User: The target is the flagellar FliJ protein.

Target sequence: MKGFRLDGLLRVRRVQEERTASVLASRTAKLRDSEALRARAQRELSAYGEPGTQLETLRAIAAARASSEAMLAELLAASTLLAAEVDEAKLTHDEARRRVRTLERMEAAHVEAELETELRVEQNRLDEIANGRRARGGEE

Starting nanobody sequence: EVQLVESGGGLVQTGDSLRLSCAASGSISSDNAMAWFRQAPGKQRELVARVSSDGSTLYADFAKVRFTISRDTAKQTVYLQMSSLRPEDTAVYYCAVLDYPFSYWGQGTQVTVSS

Backbone model:
Amino acid sequence: MKGFRLDGLLRVRRVQEERTASVLASRTAKLRDSEALRARAQRELSAYGEPGTQLETLRAIAAARASSEAMLAELLAASTLLAAEVDEAKLTHDEARRRVRTLERMEAAHVEAELETELRVEQNRLDEIANGRRARGGEE
Amino acid sequence: EVQLVESGGGLVQTGDSLRLSCAASGSISSDNAMAWFRQAPGKQRELVARVSSDGSTLYADFAKVRFTISRDTAKQTVYLQMSSLRPEDTAVYYCAVLDYPFSYWGQGTQVTVSS
């Protein structure tokens, strides 16, 4: 591959792509865990109003609901931040992946052009051998 | 334990500017995000802007033109510069620090924009 050597750069870019994929996976897992915590908290809040619940004082029930609603607001907001982190990680990963794919296409195109050149040179060499033999045979 | 103290809210008129500040006390890891959220009466708390520890920012669509988030890492302080304020910006503004798995929240500072 004379004149076109991207092996080192491509290797670096592939490592970078792998790193961005790992960050995306980690952030996605954190978001999933945060959403699960929020869903559990929502179910617990809903249970305070169900029939058959043994009655605490009305003040204790009201305080528990208010505290749970505040916690839900904070959990929703935390999930919103984590979702933004996932979106950012996805954009970073998509860009890193595009950079690798672009270099791979450039390398493939260069290898194809190099091969075509080599085939052309070999055909010319064969033609020269044939012409030289014909010229010698033409002496006579 | 991390504690957040917001300041800078108040009553202003349409078109005015305000700068909100939020200082975090306590130990936060080097890989964190600081953010501003807001909550109008009867609405869900919504992200306004976030700045990560490397300085990269993210803004909600309504904030992209008129608001600027910044941070001072040495002081563990995040700022929100709000320009061209409108009545629909009226809300309690909350400071947040996401230092996974923990999130920390301030008590909120009221911003009221009168017509």

All structures and binding effects here are computed predictions, not experimental findings.

Numbering each chain sequentially, would the nanobody's D31L variant outcompete the starting design, our template, for the target?

Reply: No, it is predicted to lose. The binder's Asp31, in CDR1, forms a salt bridge with the target's Arg27. Leucine has no charge to pair with arginine, which may explain the loss, though the variant cannot be placed reliably on the target.

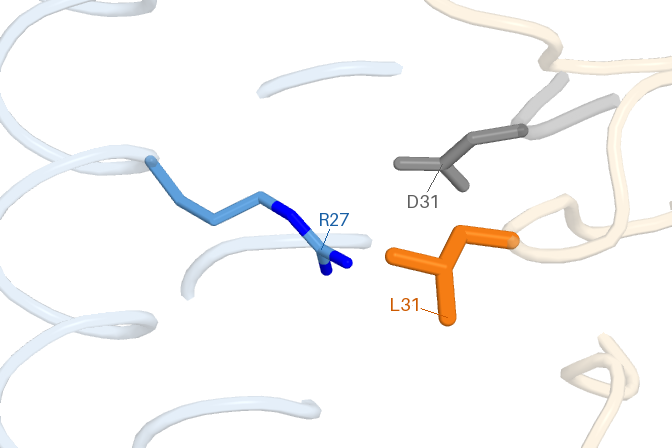
D31L is shown with the target's Arg27, with the old side chain gray, the new one orange and the target residue blue. Here and below, any dashes link polar atoms that lie close in one sampled model; the text goes by what most predictions agree on, which may be fewer bonds.

User: Is L58V likely to be harmful to binding?

Reply: Yes, it is predicted to be harmful. Leu58, in the binder's CDR2, rests against the target's Ala84. Valine is shorter and may not reach that small side chain as well, but its own contacts are uncertain.

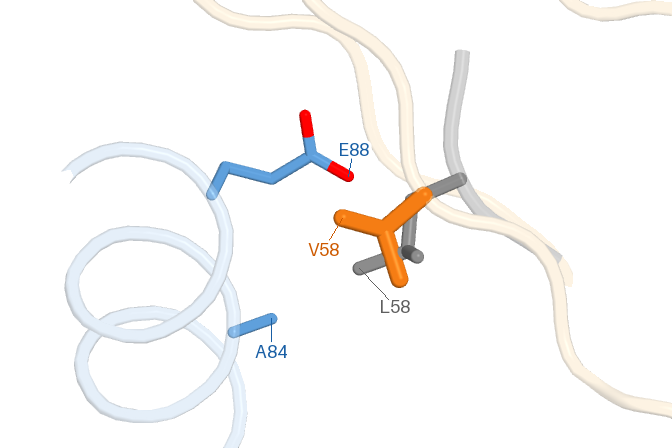
L58V is shown with the target's Ala84 and Glu88.

User: Would L58A with L98Y tighten or loosen the grip on the target?

Reply: Loosen it, according to the prediction. In the template, Leu58 meets the target's Ala84, while Leu98 in CDR3 lies against the target's Leu81 and Leu82. Alanine could leave a gap and tyrosine could crowd the leucines, but no dependable arrangement emerges, and neither mutation can be blamed alone.

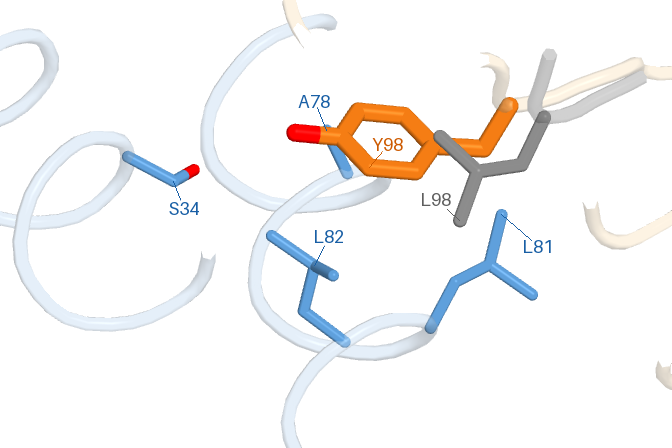
L98Y is shown with the target's Ser34, Ala78, Leu81 and Leu82.

User: Say what S56T does to the interaction with the target.

Reply: It loosens the modelled interaction. The binder's Ser56, in CDR2, hydrogen-bonds to the target's Glu88. Threonine keeps a hydroxyl, but its extra methyl group may make that bond harder to orient. This is an inference, since the variant's placement is unresolved.

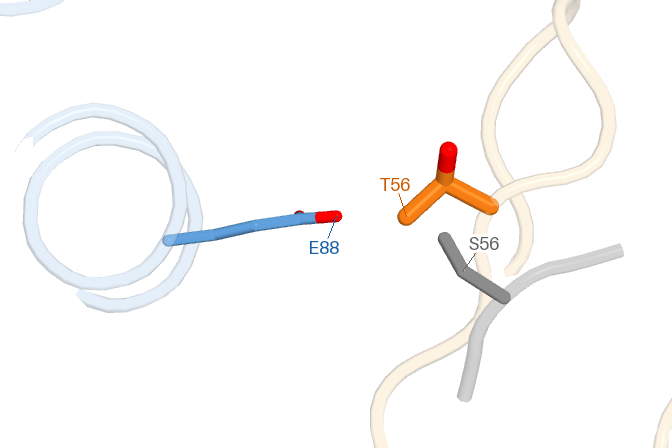
S56T is shown with the target's Glu88.

User: Would the Y100K variant outcompete the template?

Reply: No, it is expected to lose. Tyr100, in the binder's CDR3, leans on the target's Lys30 and Leu82. Where the new lysine settles is unclear, but it gives up a broad aromatic surface and could bring positive charge near the target's own lysine.

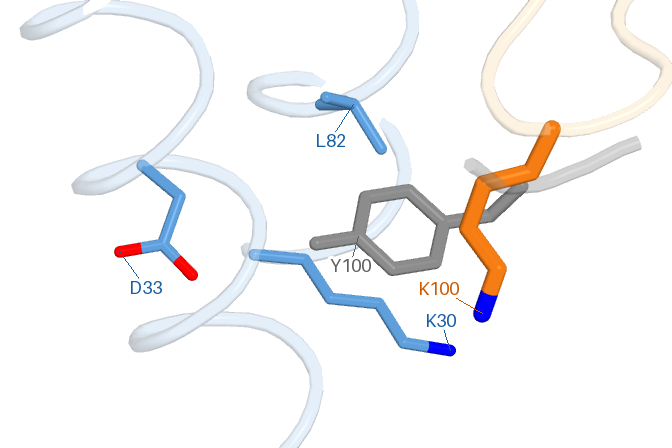
Y100K is shown with the target's Lys30, Asp33 and Leu82.

User: Is L58I likely to harm binding?

Reply: Yes, the prediction is for weaker binding. Isoleucine matches leucine in size but, like valine, branches next to the backbone. The template's contact between its Leu58 and the target's Ala84 may therefore depend on shape as well as hydrophobicity, although there is no trustworthy structure of the variant to confirm it.

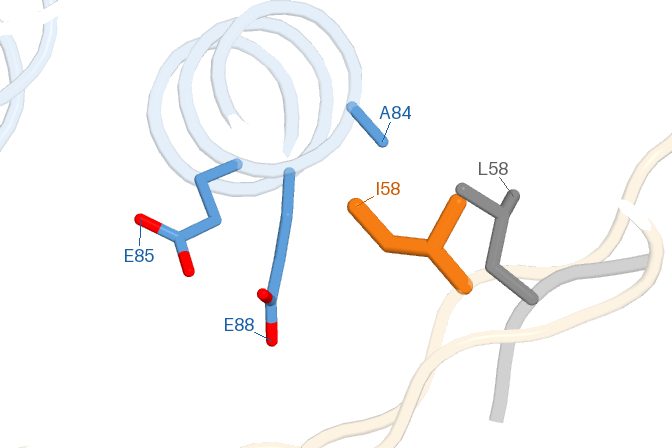
L58I is shown with the target's Ala84, Glu85 and Glu88.

User: Would A96I together with S103D tighten or loosen the grip?

Reply: They are predicted to loosen it. In the binder's CDR3, Ala96 only grazes the target's Leu81, and Ser103 only grazes the target's Ala78. Isoleucine might be too bulky, or aspartate's charge might suit a nonpolar patch poorly. With the new contacts undetermined, the cause stays open.

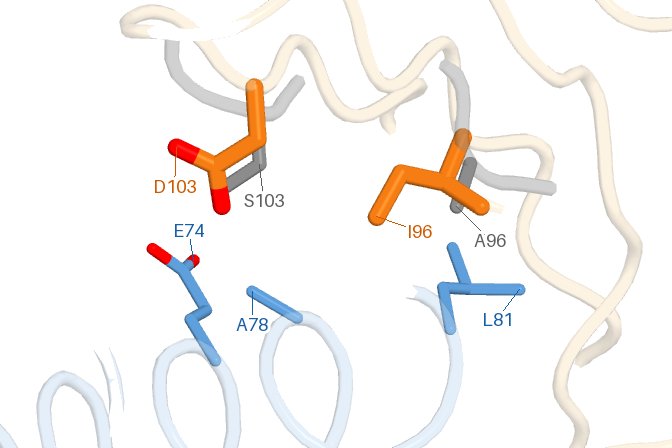
S103D and A96I are shown with the target's Glu74, Ala78 and Leu81.

User: Say what R50Y with Y100R does to the interaction.

Reply: The pair loosens the predicted interaction. The binder's Arg50, in CDR2, lies against the target's Leu81 and Glu85 and forms salt bridges with Glu85 and Glu88, which neutral tyrosine cannot do. Y100R also removes the ring that meets the target's Lys30 and Leu82. Either loss could matter, and the design finds no convincing position on the target.

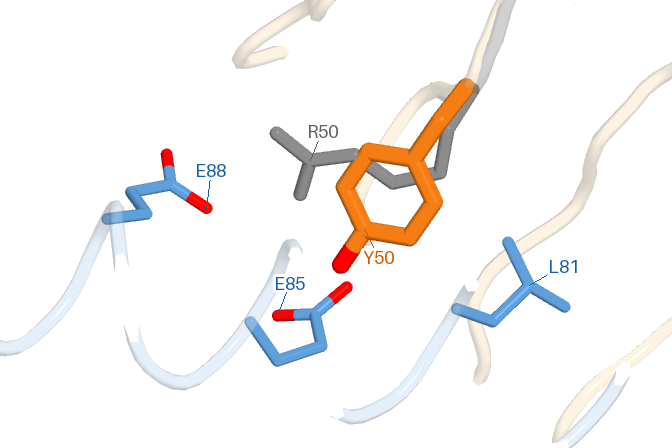
R50Y, overlaid on the template's pose, is shown with the target's Leu81, Glu85 and Glu88.

User: Would a design with L58R and L98G outcompete the template?

Reply: No, it is predicted to fall behind. A long, charged arginine replaces the binder leucine beside the target's Ala84, and glycine removes the side chain that covers the target's Leu81 and Leu82. Lost hydrophobic contact is a reasonable guess, but the bound arrangement is uncertain and the two effects cannot be separated.

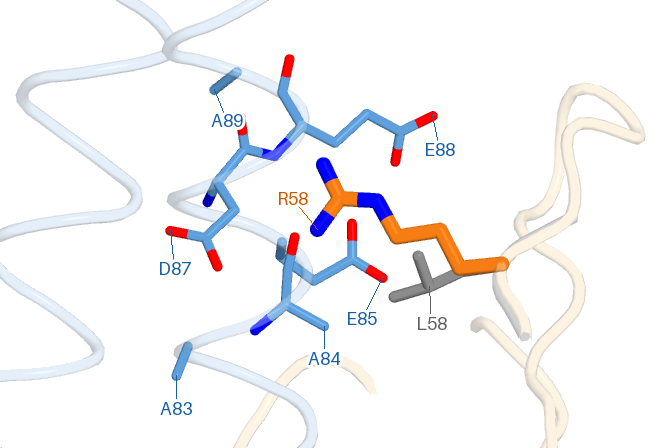
L58R, overlaid on the template's pose, is shown with the target's Ala83, Ala84, Glu85, Asp87, Glu88 and Ala89.

User: Is L98V likely to be harmful to binding?

Reply: Yes, harm is expected. The binder's Leu98 nestles against the target's Leu81 and Leu82, while valine's contacts cannot be established. Designs with tyrosine or glycine here also lose, which fits a preference for leucine's size and shape, though only valine is tested alone.

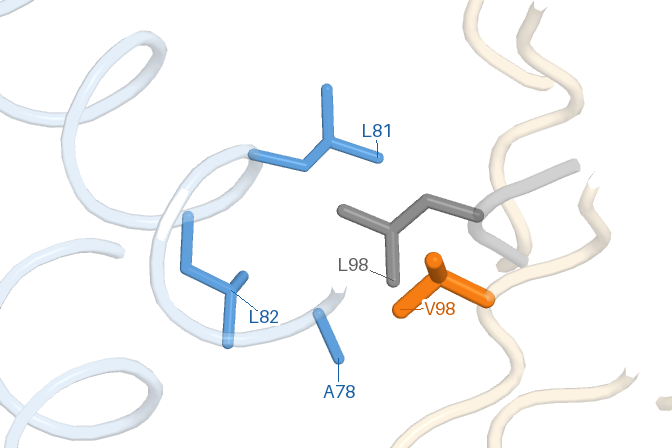
L98V is shown with the target's Ala78, Leu81 and Leu82.

User: Would D31N tighten or loosen the grip on the target?

Reply: Loosen it, as modelled. Asparagine is close in shape to the binder's Asp31 but cannot form its salt bridge with the target's Arg27. The variant's position is in doubt, yet losses with both leucine and asparagine suggest that the negative charge matters.

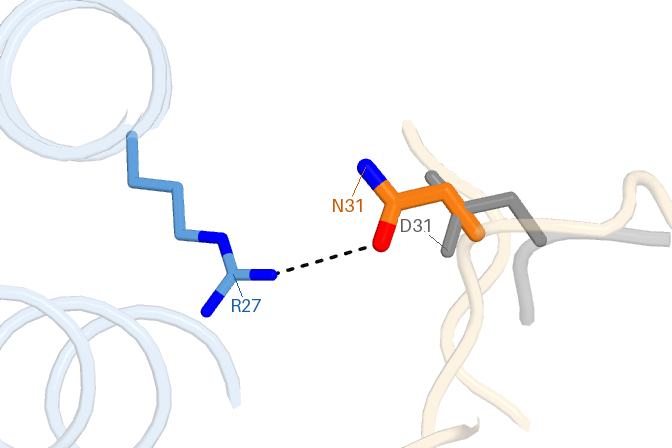
D31N is shown with the target's Arg27.

User: Say what S56A plus Y100A does to the interaction.

Reply: Together they loosen the computed interaction. The binder loses the hydroxyl that bonds to the target's Glu88 and the ring that rests on the target's Lys30 and Leu82. Alanine presumably replaces neither, but there is no clear picture of this complex or of each mutation's share.

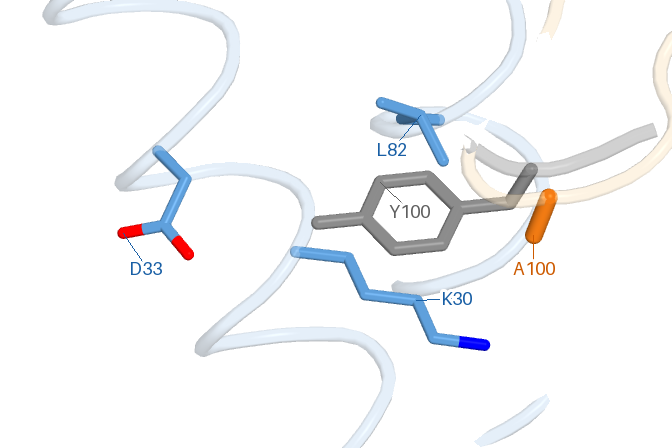
Y100A, overlaid on the template's pose, is shown with the target's Lys30, Asp33 and Leu82.

User: Would the A33I variant outcompete the template?

Reply: Yes, it is predicted to win, and it replaces the starting design as the template. Ala33, in the binder's CDR1, hardly reaches the target's Glu85, whereas isoleucine presses against both Leu81 and Glu85 there. The larger nonpolar side chain probably fills spare room along the helix. Elsewhere, the binder's framework Phe37 loses contact with the target's Thr80, apparently a tolerable cost.

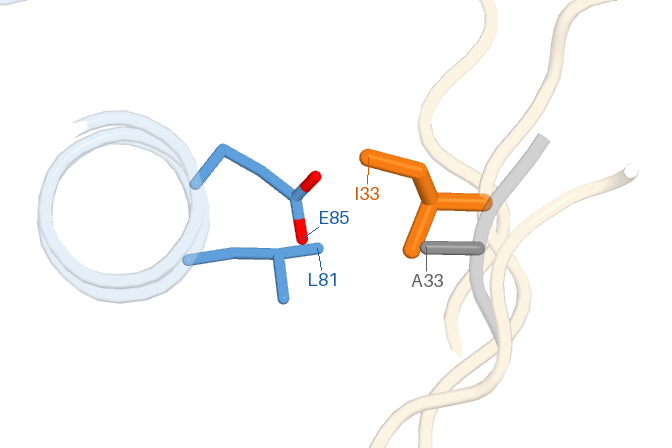
A33I is shown with the target's Leu81 and Glu85.

User: Is I33P with R50K likely to harm binding?

Reply: Yes, the predicted harm is large, so the template keeps Ile33 and Arg50. Its Ile33 contacts the target's Leu81 and Glu85, while its Arg50 touches Leu81 and pairs with Glu85 and Glu88. Proline may spoil the fit or distort the backbone, and lysine, though positive, lacks arginine's broad tip for spanning glutamates. The variant has no reliable placement, and either mutation or both could be responsible.

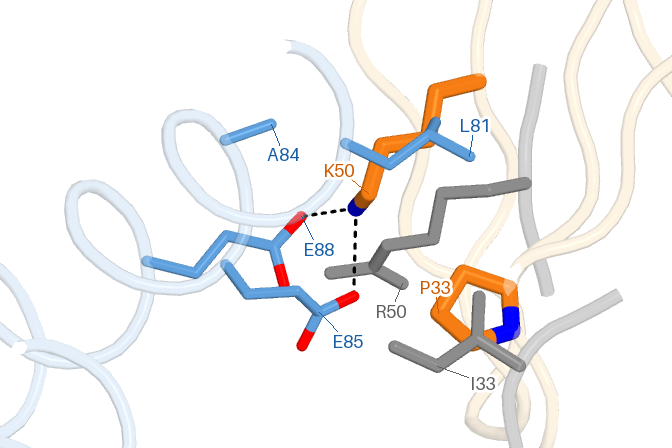
R50K and I33P are shown with the target's Leu81, Ala84, Glu85 and Glu88.

User: Would S52N with S103L tighten or loosen the grip?

Reply: Tighten it, by the prediction, and both join A33I in the template. In the binder's CDR2, Ser52 only brushes the target's Glu85, while the longer Asn52 hydrogen-bonds to Glu85 and Glu88. In CDR3, Ser103 skims the target's Ala78, while Leu103 sits against Ala77 and Ala78. An amide suits the acidic patch and a hydrocarbon suits the alanines, so both may help, but neither is tested alone.

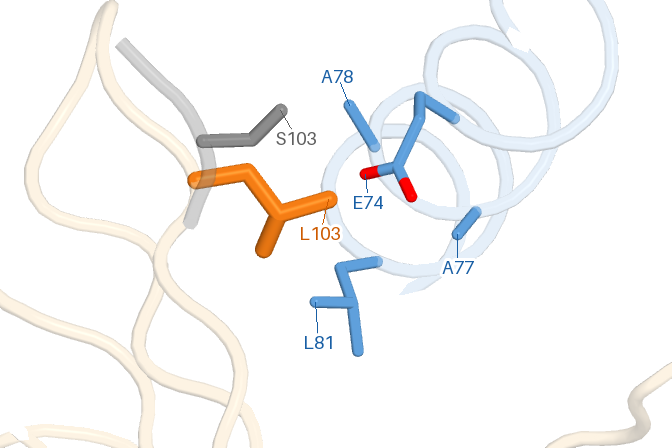
S103L is shown with the target's Glu74, Ala77, Ala78 and Leu81.

User: Say what D54S does to the interaction with the target.

Reply: It tightens the predicted interaction and is carried into the template. Asp54, in the binder's CDR2, holds a negative charge close to the target's Glu88. Neutral serine makes little contact with that glutamate, so the gain probably comes from relieving repulsion. The binder's Asn52 also gains close contact with the target's Glu85.

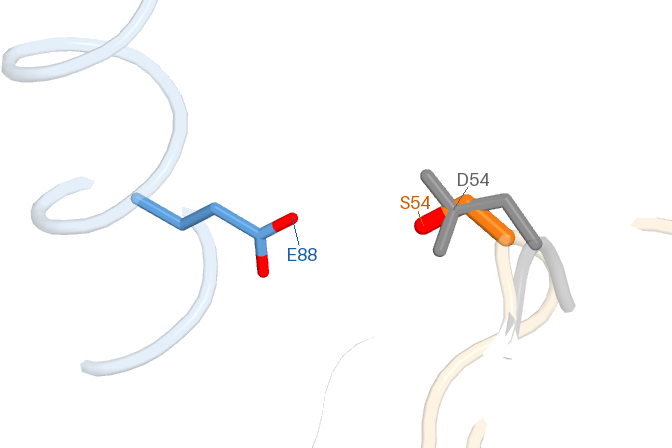
D54S is shown with the target's Glu88.

User: Would the Y100G variant outcompete the template?

Reply: No, it is predicted to lose, so the binder keeps Tyr100. The ring lies against the target's Lys30 and Leu82, while glycine makes no lasting contact. The designs with lysine, arginine or alanine here lose too, the latter two alongside other mutations, which suggests that the aromatic surface is useful.

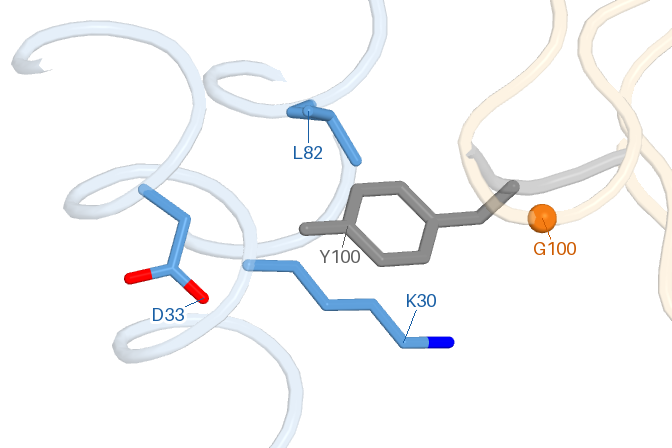
Y100G is shown with the target's Lys30, Asp33 and Leu82.

User: Which design is best overall?

Reply: The one carrying A33I, S52N, D54S and S103L. It is predicted to be far better than the start, with moderate confidence in its modelled interface.

Final sequence: EVQLVESGGGLVQTGDSLRLSCAASGSISSDNIMAWFRQAPGKQRELVARVNSSGSTLYADFAKVRFTISRDTAKQTVYLQMSSLRPEDTAVYYCAVLDYPFLYWGQGTQVTVSS

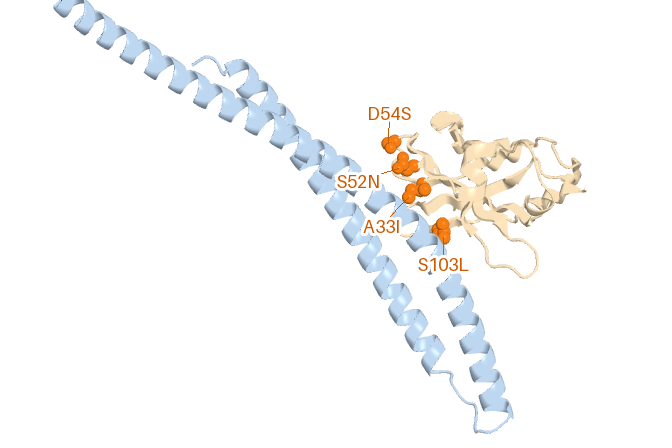
The whole final complex is shown with the target pale blue, the binder pale orange and the side chains that differ from the start as orange spheres.

User: What does this target want from a binder?

Reply: The predictions favor nonpolar cover for the helical surface from the target's Ala77 to Leu82. The binder's Ile33, Ala35, Phe37 and Leu98 gather around the target's Leu81. Nearby, the binder's Phe37, Leu103 and Trp105 meet the target's Ala77, and its Leu47 meets the target's Thr80. Tyrosine is favored at binder position 100, against the target's Lys30 and Leu82.

Around that patch, they favor complementary charges and hydrogen bonds. The target's Arg27 pairs with the binder's acidic Asp31. The target's Glu85 and Glu88 suit the binder's positive Arg50 and its hydrogen-bond donors Asn52 and Ser56, with a neutral residue at position 54.

On the binder, the predictions argue against placing negative charge beside those glutamates, neutralizing Asp31 or removing the ring of Tyr100. Designs replacing Arg50 also fare worse, though each carries a second mutation. Even conservative swaps call for care, since threonine at 56, valine or isoleucine at 58 and valine at 98 all add a branch next to the backbone, and each weakens the starting design's predicted binding.